Client: My target is a DUF4440 domain-containing protein from Actinomadura. Where does my 68-residue minibinder sit on it?

Target: MDFAETLISLEYELWTAMTAPTRREAFFEERLIDEGGLTVMAPLCMIDRETVLKEAAAAPPVLEFELDDPRVIRQTDDSALVVYMMTHRREGHPKLVGGVTSAYLRRDGKWWLAYHQVTPYGEA

Starting binder: SSEEFAREIESKARAILRRYTDSEEASEALEELLEEAREKLKDSKIMPTMYTYEVIYVKLLEIIREAQ

Here is the predicted structure of the unmutated complex.
């Protein structure tokens, strides 16, 4: 069992999906949980699954990203956080540096993204 | 996706700025930033929050730093 490697791989899959609009939409359709109480959060707003899926197709693609030593913080056998600092650059935008927190829940053997917050704080 | 969503973001951005400065120059810079964002929302049939939100927040932090 190496669920830490699994969850870190999911975070890399998430950011890799951000590099292509159709992959971005497919990733969130497959992995983003839709139960009440857990939503994707950004520093100025909370965004629900429906809005994320609509916006995932239209957002400018990520052209480069780098995660800095992501860590998994186990909460239970079926829940964990993945936390890291990272940089990313979207087409037409400056490279940003920020922190990421993602929460995962396991249901029926599958890991679901329950919470994803990116908090940028500067240009890299 | 509505004017209510944009108003909430704008309200939060203004509240954050007032926490750090009374500068009229900073307030004017924020209003220019928010107006630019509103124009992008008018042109978009969807709201790319990752796109607009991240940059607005970083630029707000820059405005705060310049005012202090």
């Amino acid at each position: 069992m190496d669920f830490a490697e699994t969850l870190i791989s999911l975070e890399y899959e998430l950011w890799t999906a951000m590099t292509a609009p159709t992959r971005r939409e497919a990733f969130f359709e497959e992995r983003l949980i839709d139960e009440g109480g857990l939503t994707v959060m950004a520093p100025l707003c909370m965004i629900d699954r429906e809005t994320v899926l609509k916006e995932a197709a239209a957002a400018p693609p990520v052209l480069e990203f780098e995660l800095d030593d992501p860590r998994v913080i186990r909460q239970t056998d079926d829940s964990a956080l993945v936390v890291y600092m990272m940089t990313h650059r979207r087409e037409g935008h400056p490279k940003l540096v920020g922190g990421v927190t993602s929460a995962y829940l396991r249901r029926d053997g599958k890991w679901w993204l329950a919470y994803h917050q990116v908090t940028p704080y500067g240009e890299a | 996706s509505s004017e209510e969503f944009a108003r909430e973001i704008e309200s939060k951005a203004r509240a954050i700025l007032r926490r750090y400065t009374d500068s009229e120059e900073a307030s004017e810079a924020l209003e220019e930033l928010l107006e630019e964002a509103r124009e992008k929302l008018k042109d978009s049939k969807i709201m790319p929050t990752m796109y607009t939100y991240e940059v607005i927040y970083v630029k707000l932090l820059e405005i705060i730093r310049e005012a202090q």

Consultant: It covers largely hydrophobic target strands around Leu44 and Pro120, bordered by a helix and loops. Every structure and outcome here is a prediction, untested by experiment. Changed residues are the binder's, their partners are the target's, and the parent is the best design so far.

Client: What about Met50 to Gln, Glu54 to Tyr and Ile56 to Leu, in helix 3?

Consultant: Glu54 hydrogen-bonds to His88 and pairs with Arg90, while Met50 grazes Glu55 and Ile56 grazes Leu44. The variant is predicted to weaken binding. No reliable pose emerges, though tyrosine may fit poorly in glutamate's polar niche.

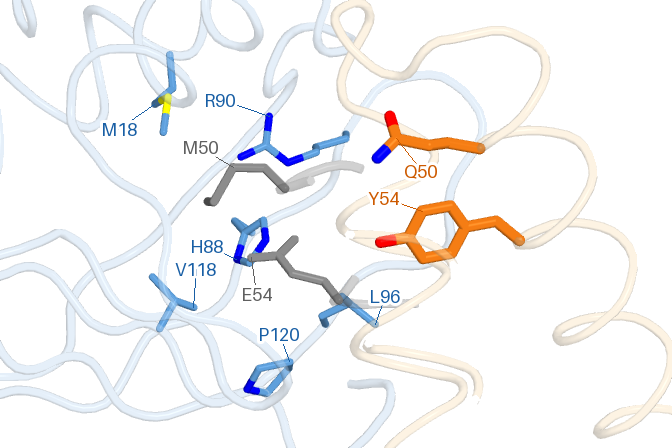
Glu54 to Tyr and Met50 to Gln overlaid on the parent's pose, old side chains gray and new orange, with target His88 and Arg90 in blue. These views use one predicted model apiece and draw its polar contacts as dashes; some don't hold up in repeat predictions, and the text doesn't count them.

Client: And Met50 to Ile with Glu62 to Gln?

Consultant: Met50 only brushes Glu55, and Glu62 lies near the like-charged Glu123. This is a large predicted gain and becomes the parent. Ile50 nestles against Met41, Cys45 and Ile47, and the binder's loop gains contacts with Thr51 and Glu55. Hydrophobic packing and relief of repulsion by neutral Gln62 may both contribute.

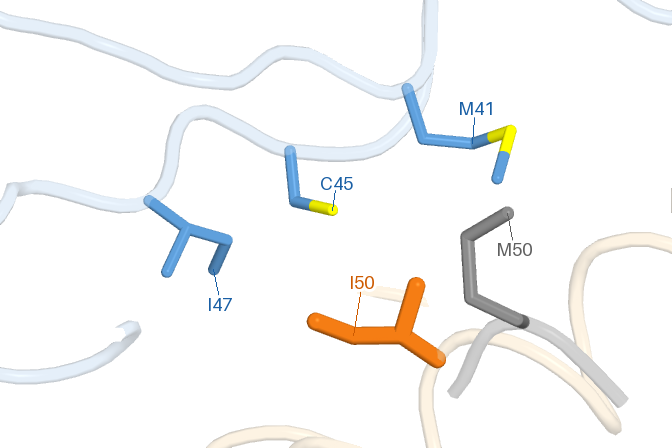
Met50 to Ile by target Met41, Cys45 and Ile47, with the old binder overlaid on the new pose.

Client: Tyr51 to Asp and Val55 to Leu, also in helix 3?

Consultant: Tyr51 contacts Met41, Ala59 and Pro60 and hydrogen-bonds to Arg90; Val55 meets His93 and Pro94. The variant comes out far behind in the prediction. Asp51 forms salt bridges with Arg24 and Arg90 but loses Met41 and Pro60, and Leu55 loses His93. Charge pairing apparently cannot replace that packing.

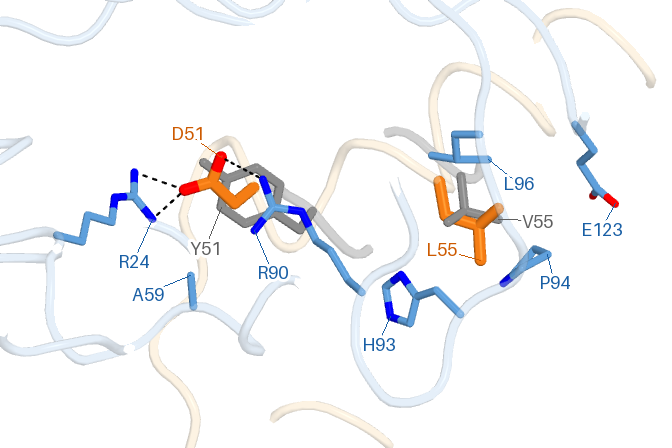
Tyr51 to Asp and Val55 to Leu, with target Arg24, Arg90 and Pro94.

Client: Glu54 to Asp, Leu61 to Ile and Arg65 to Asn?

Consultant: Glu54 touches Met41, Leu96 and Pro120 and hydrogen-bonds to His88. Further along, Leu61 rests on Tyr121, which Arg65 skims. The predicted loss is large, with no dependable pose. Aspartate may be too short, but its effect is not isolated.

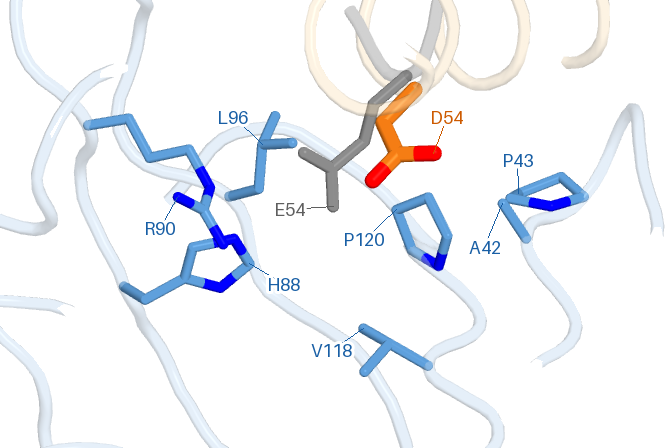
Glu54 to Asp near target His88, Leu96 and Pro120.

Client: What of Ile46 to Leu, in the loop, with Tyr51 to Leu?

Consultant: Ile46 touches Thr51 and Glu55; Tyr51 has its Arg90 hydrogen bond. The pair is predicted to be harmless but no better, so the parent stays. Leu46 keeps Glu55, and Leu51 still lies against Ala59, Pro60 and Arg90, suggesting that hydrogen bond is dispensable.

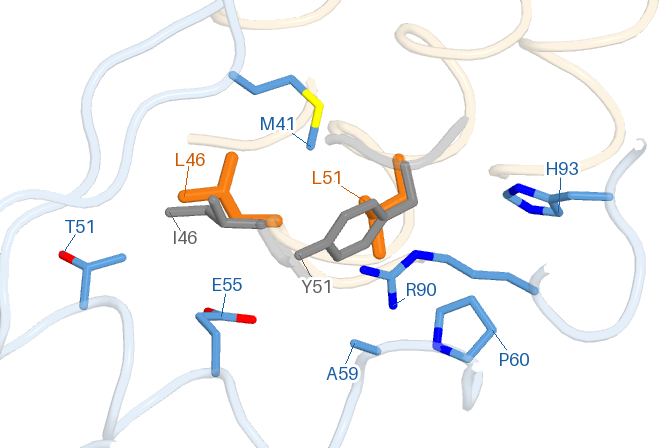
Tyr51 to Leu and Ile46 to Leu, with target Glu55, Ala59 and Arg90.

Client: Phe5 to Leu, Leu34 to Ile and Leu41 to Ala?

Consultant: Phe5, in helix 1, covers Cys45 and Ile47; the others, in helix 2, have no steady partner. These changes are predicted to strengthen binding and are carried forward. Leu5 keeps Ile47, binder Thr49 reaches Ala58, and the backbones of binder Ser1 and Ile50 replace that of Ile46 in hydrogen-bonding to Glu55. The binder may settle better, though no single change earns the credit.

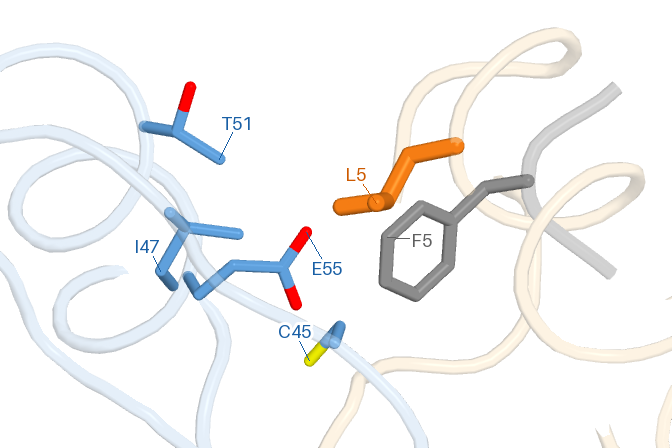
Phe5 to Leu beside target Cys45 and Ile47.

Client: Ile9 to Pro with Tyr51 to Phe?

Consultant: Ile9 sits on Leu44 and Cys45, Tyr51 on Glu55, Ala59 and Arg90. This is a much poorer predicted binder. Pro9 keeps both partners and Phe51 remains well packed, so I suspect proline, lacking a backbone NH, disturbs helix 1.

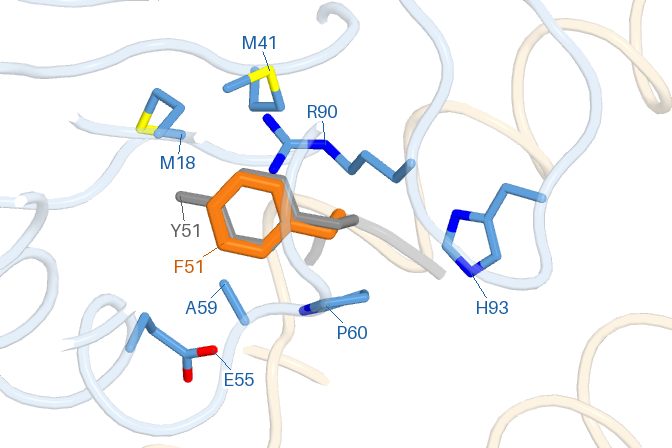
Tyr51 to Phe among target Met18, Ala59 and Arg90.

Client: Ala13 to Leu and Lys45 to Gly?

Consultant: Ala13, in helix 1, hardly reaches Leu44, and the loop's Lys45 has no steady partner. The variant comes out ahead in the prediction and becomes the parent. Leu13 now presses against Leu44, plausibly filling a hydrophobic gap. Gly45 makes no lasting contact but could affect the loop.

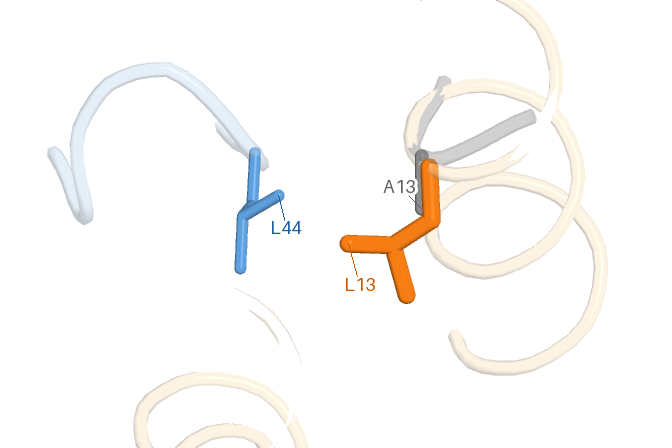
Ala13 to Leu beside target Leu44.

Client: Tyr51 to Gln with Arg65 to Asn?

Consultant: Tyr51 now lies among Met18, Met41, Glu55, Ala56, Ala59 and Arg90; Arg65 has no steady contact. The pair is predicted to be harmful. Gln51 touches Ala59, Pro60 and Arg90 but neither methionine, so a polar amide probably fills this hollow less well.

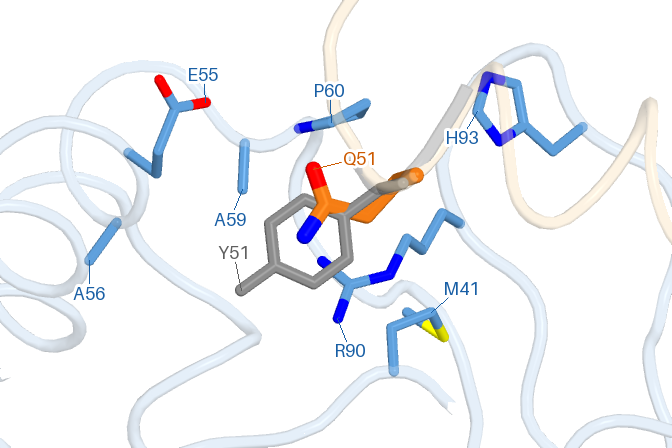
Tyr51 to Gln with target Met41, Ala59 and Arg90.

Client: Ser2 to Lys and Val55 to Asn?

Consultant: Ser2, early in helix 1, skims Glu55, while Val55 leans on His93 and Pro94. The result is a predicted loss. Lys2 makes only glancing contacts, Asn55 loses His93, and binder Lys59 loses its salt bridge to Glu123. The target loop may prefer compact, nonpolar valine.

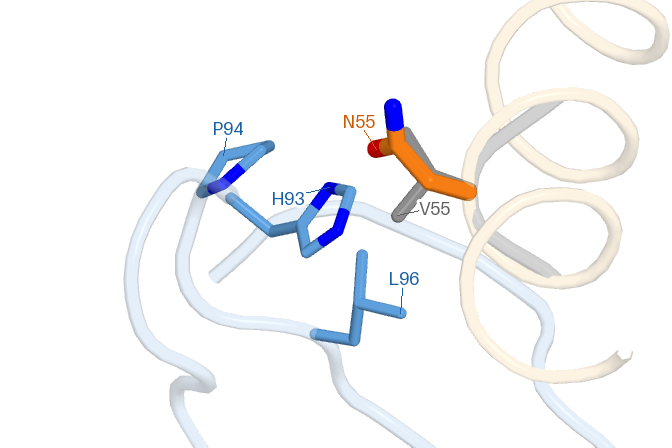
Val55 to Asn by target His93 and Pro94.

Client: How about Ile50 to Phe and Thr52 to Tyr?

Consultant: Ile50 contacts Met41 and Glu55, and Thr52 brushes His93. Binding is predicted to weaken sharply. Phe50 adds Ile47 and Tyr52 rests on His93, but binder Leu5 loses Glu55 and Tyr51 loses Ala56. The rings may push their neighbors out of place.

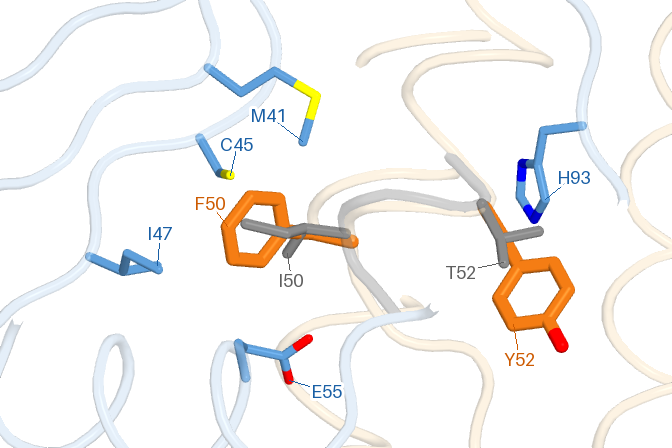
Ile50 to Phe and Thr52 to Tyr, with target Met41, Ile47 and His93.

Client: Lys12 to Phe with Ile50 to His?

Consultant: Lys12, in helix 1, lies along Leu44; Ile50 meets Met41 and Glu55. The prediction puts this variant far behind. Yet Phe12 adds Pro43, and His50 adds Cys45, Ile47 and a hydrogen bond to Glu55. Burying a polar ring may be costly, as may binder Tyr51 losing Met41 and Ala56.

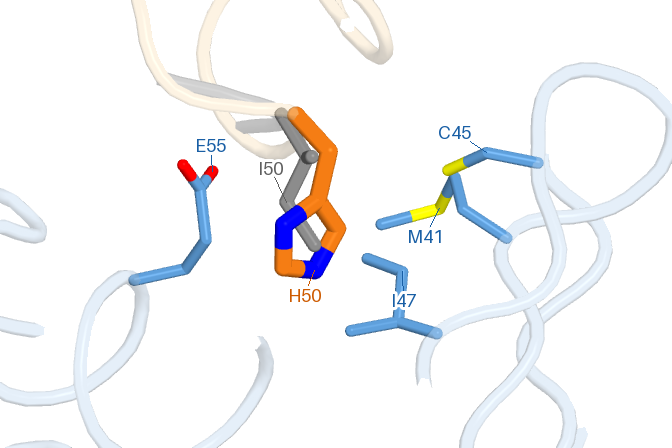
Ile50 to His among target Met41, Cys45, Ile47 and Glu55.

Client: Tyr51 to Ala, Tyr53 to Arg and Leu61 to Phe?

Consultant: Tyr51 fills its hollow, Tyr53 grazes Leu44, and Leu61 touches Tyr121. Together they are predicted to be very harmful. Arg53 gains a salt bridge to Glu55, but Ala51 misses both methionines and Phe61 leaves Tyr121. The lost packing probably outweighs the bridge.

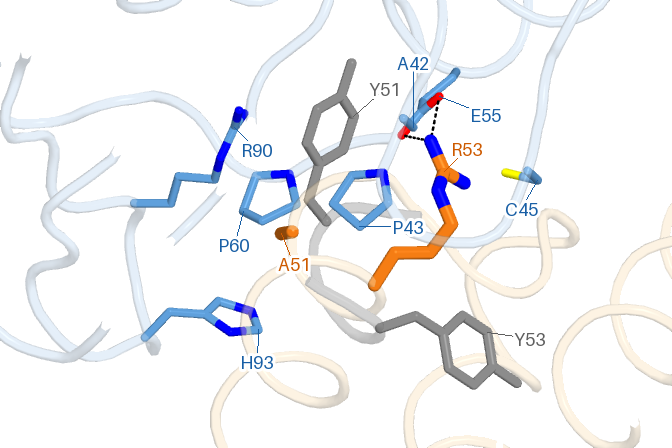
Tyr51 to Ala and Tyr53 to Arg, with target Cys45, Glu55 and Arg90.

Client: Ile9 to Asn, Glu54 to Trp and Lys59 to Tyr?

Consultant: Ile9 covers Leu44 and Cys45, Glu54 meets Met41, Leu96 and Pro120, and Lys59 pairs with Glu123. This brings a large predicted loss. Without a trustworthy pose, crowding by tryptophan is only one possible cause.

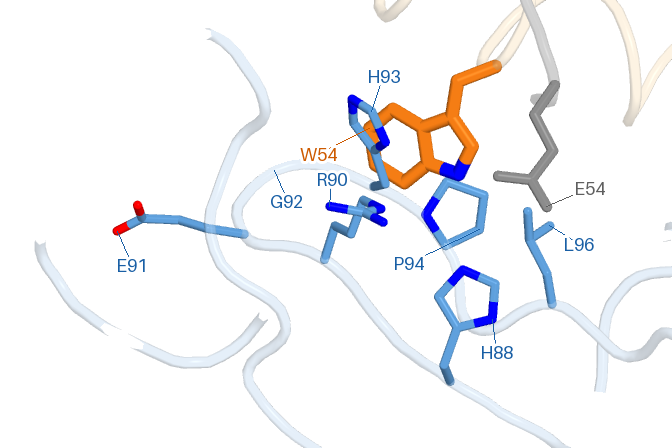
Glu54 to Trp overlaid on the parent's pose, near target His88, Arg90 and Leu96.

Client: Ile16 to Val and Tyr57 to His?

Consultant: Ile16, in helix 1, grazes Pro43; Tyr57, in helix 3, spans Pro43, Leu44 and Pro120. The variant is a far poorer predicted binder. Val16 skims Leu44 and His57 keeps only Pro43, suggesting this patch needs a larger, less polar ring.

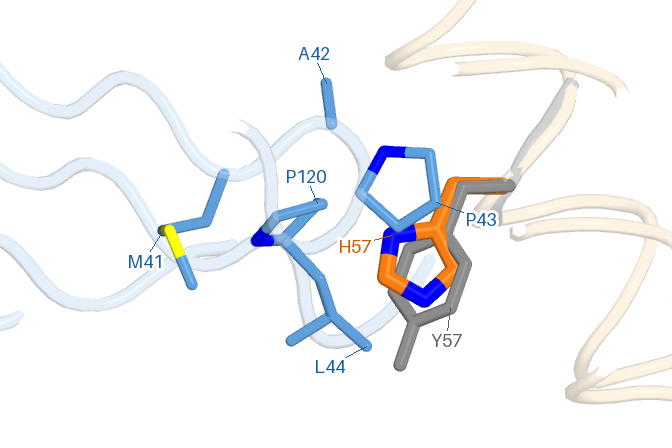
Tyr57 to His with target Pro43, Leu44 and Pro120.

Client: Tyr51 to Phe with Tyr57 to Val?

Consultant: Tyr51 reaches both methionines, and Tyr57 spans that same patch. Predicted binding weakens greatly. Phe51 keeps most partners, though not Met18 or Ala56, while Val57 falls short of Pro120. Shrinking position 57 is a plausible cause, but Phe51 never appears alone and may contribute.

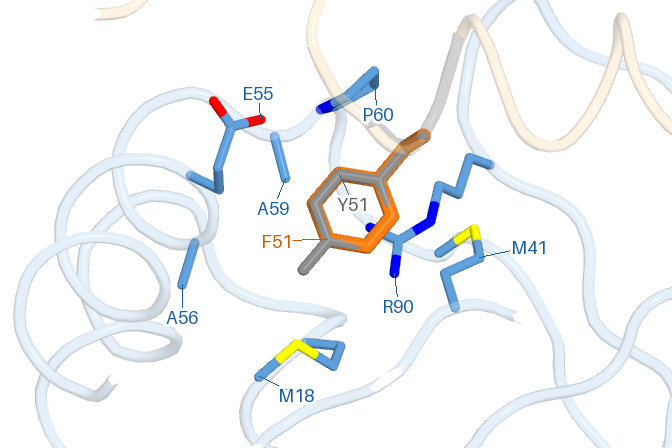
Tyr51 to Phe among target Met18, Met41, Ala59 and Arg90.

Client: Which design is best overall?

Consultant: The one carrying Phe5 to Leu, Ala13 to Leu, Leu34 to Ile, Leu41 to Ala, Lys45 to Gly, Met50 to Ile and Glu62 to Gln. It is a far better predicted binder than the start, with a confidently modelled interface.

Final binder: SSEELAREIESKLRAILRRYTDSEEASEALEELIEEAREKAKDSGIMPTIYTYEVIYVKLLQIIREAQ

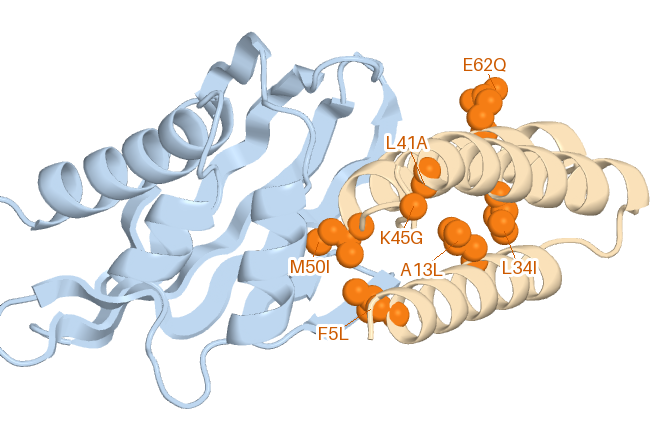
The final complex, target pale blue and binder pale orange, with changed side chains as orange spheres.

Client: So what does this target want?

Consultant: The predictions favor well-fitted hydrophobic packing from two binder helices. In helix 1, aliphatic side chains at 5, 9 and 13 cover target Leu44, Cys45 and Ile47. In helix 3, they favor isoleucine at 50 against Met41, tyrosine or perhaps leucine at 51, and tyrosine at 57 across Pro43, Leu44 and Pro120. Nonpolar Val55, Val58 and Leu61 extend the binder's cover from target His93 to Tyr121. Glutamate is favored at 54, as are Lys59 and a neutral residue at 62 near target Glu123.

They disfavor proline in helix 1, rings at 50, small or strongly polar residues at 51, replacing Glu54 and shrinking Tyr57, though each of these lessons comes from combined changes.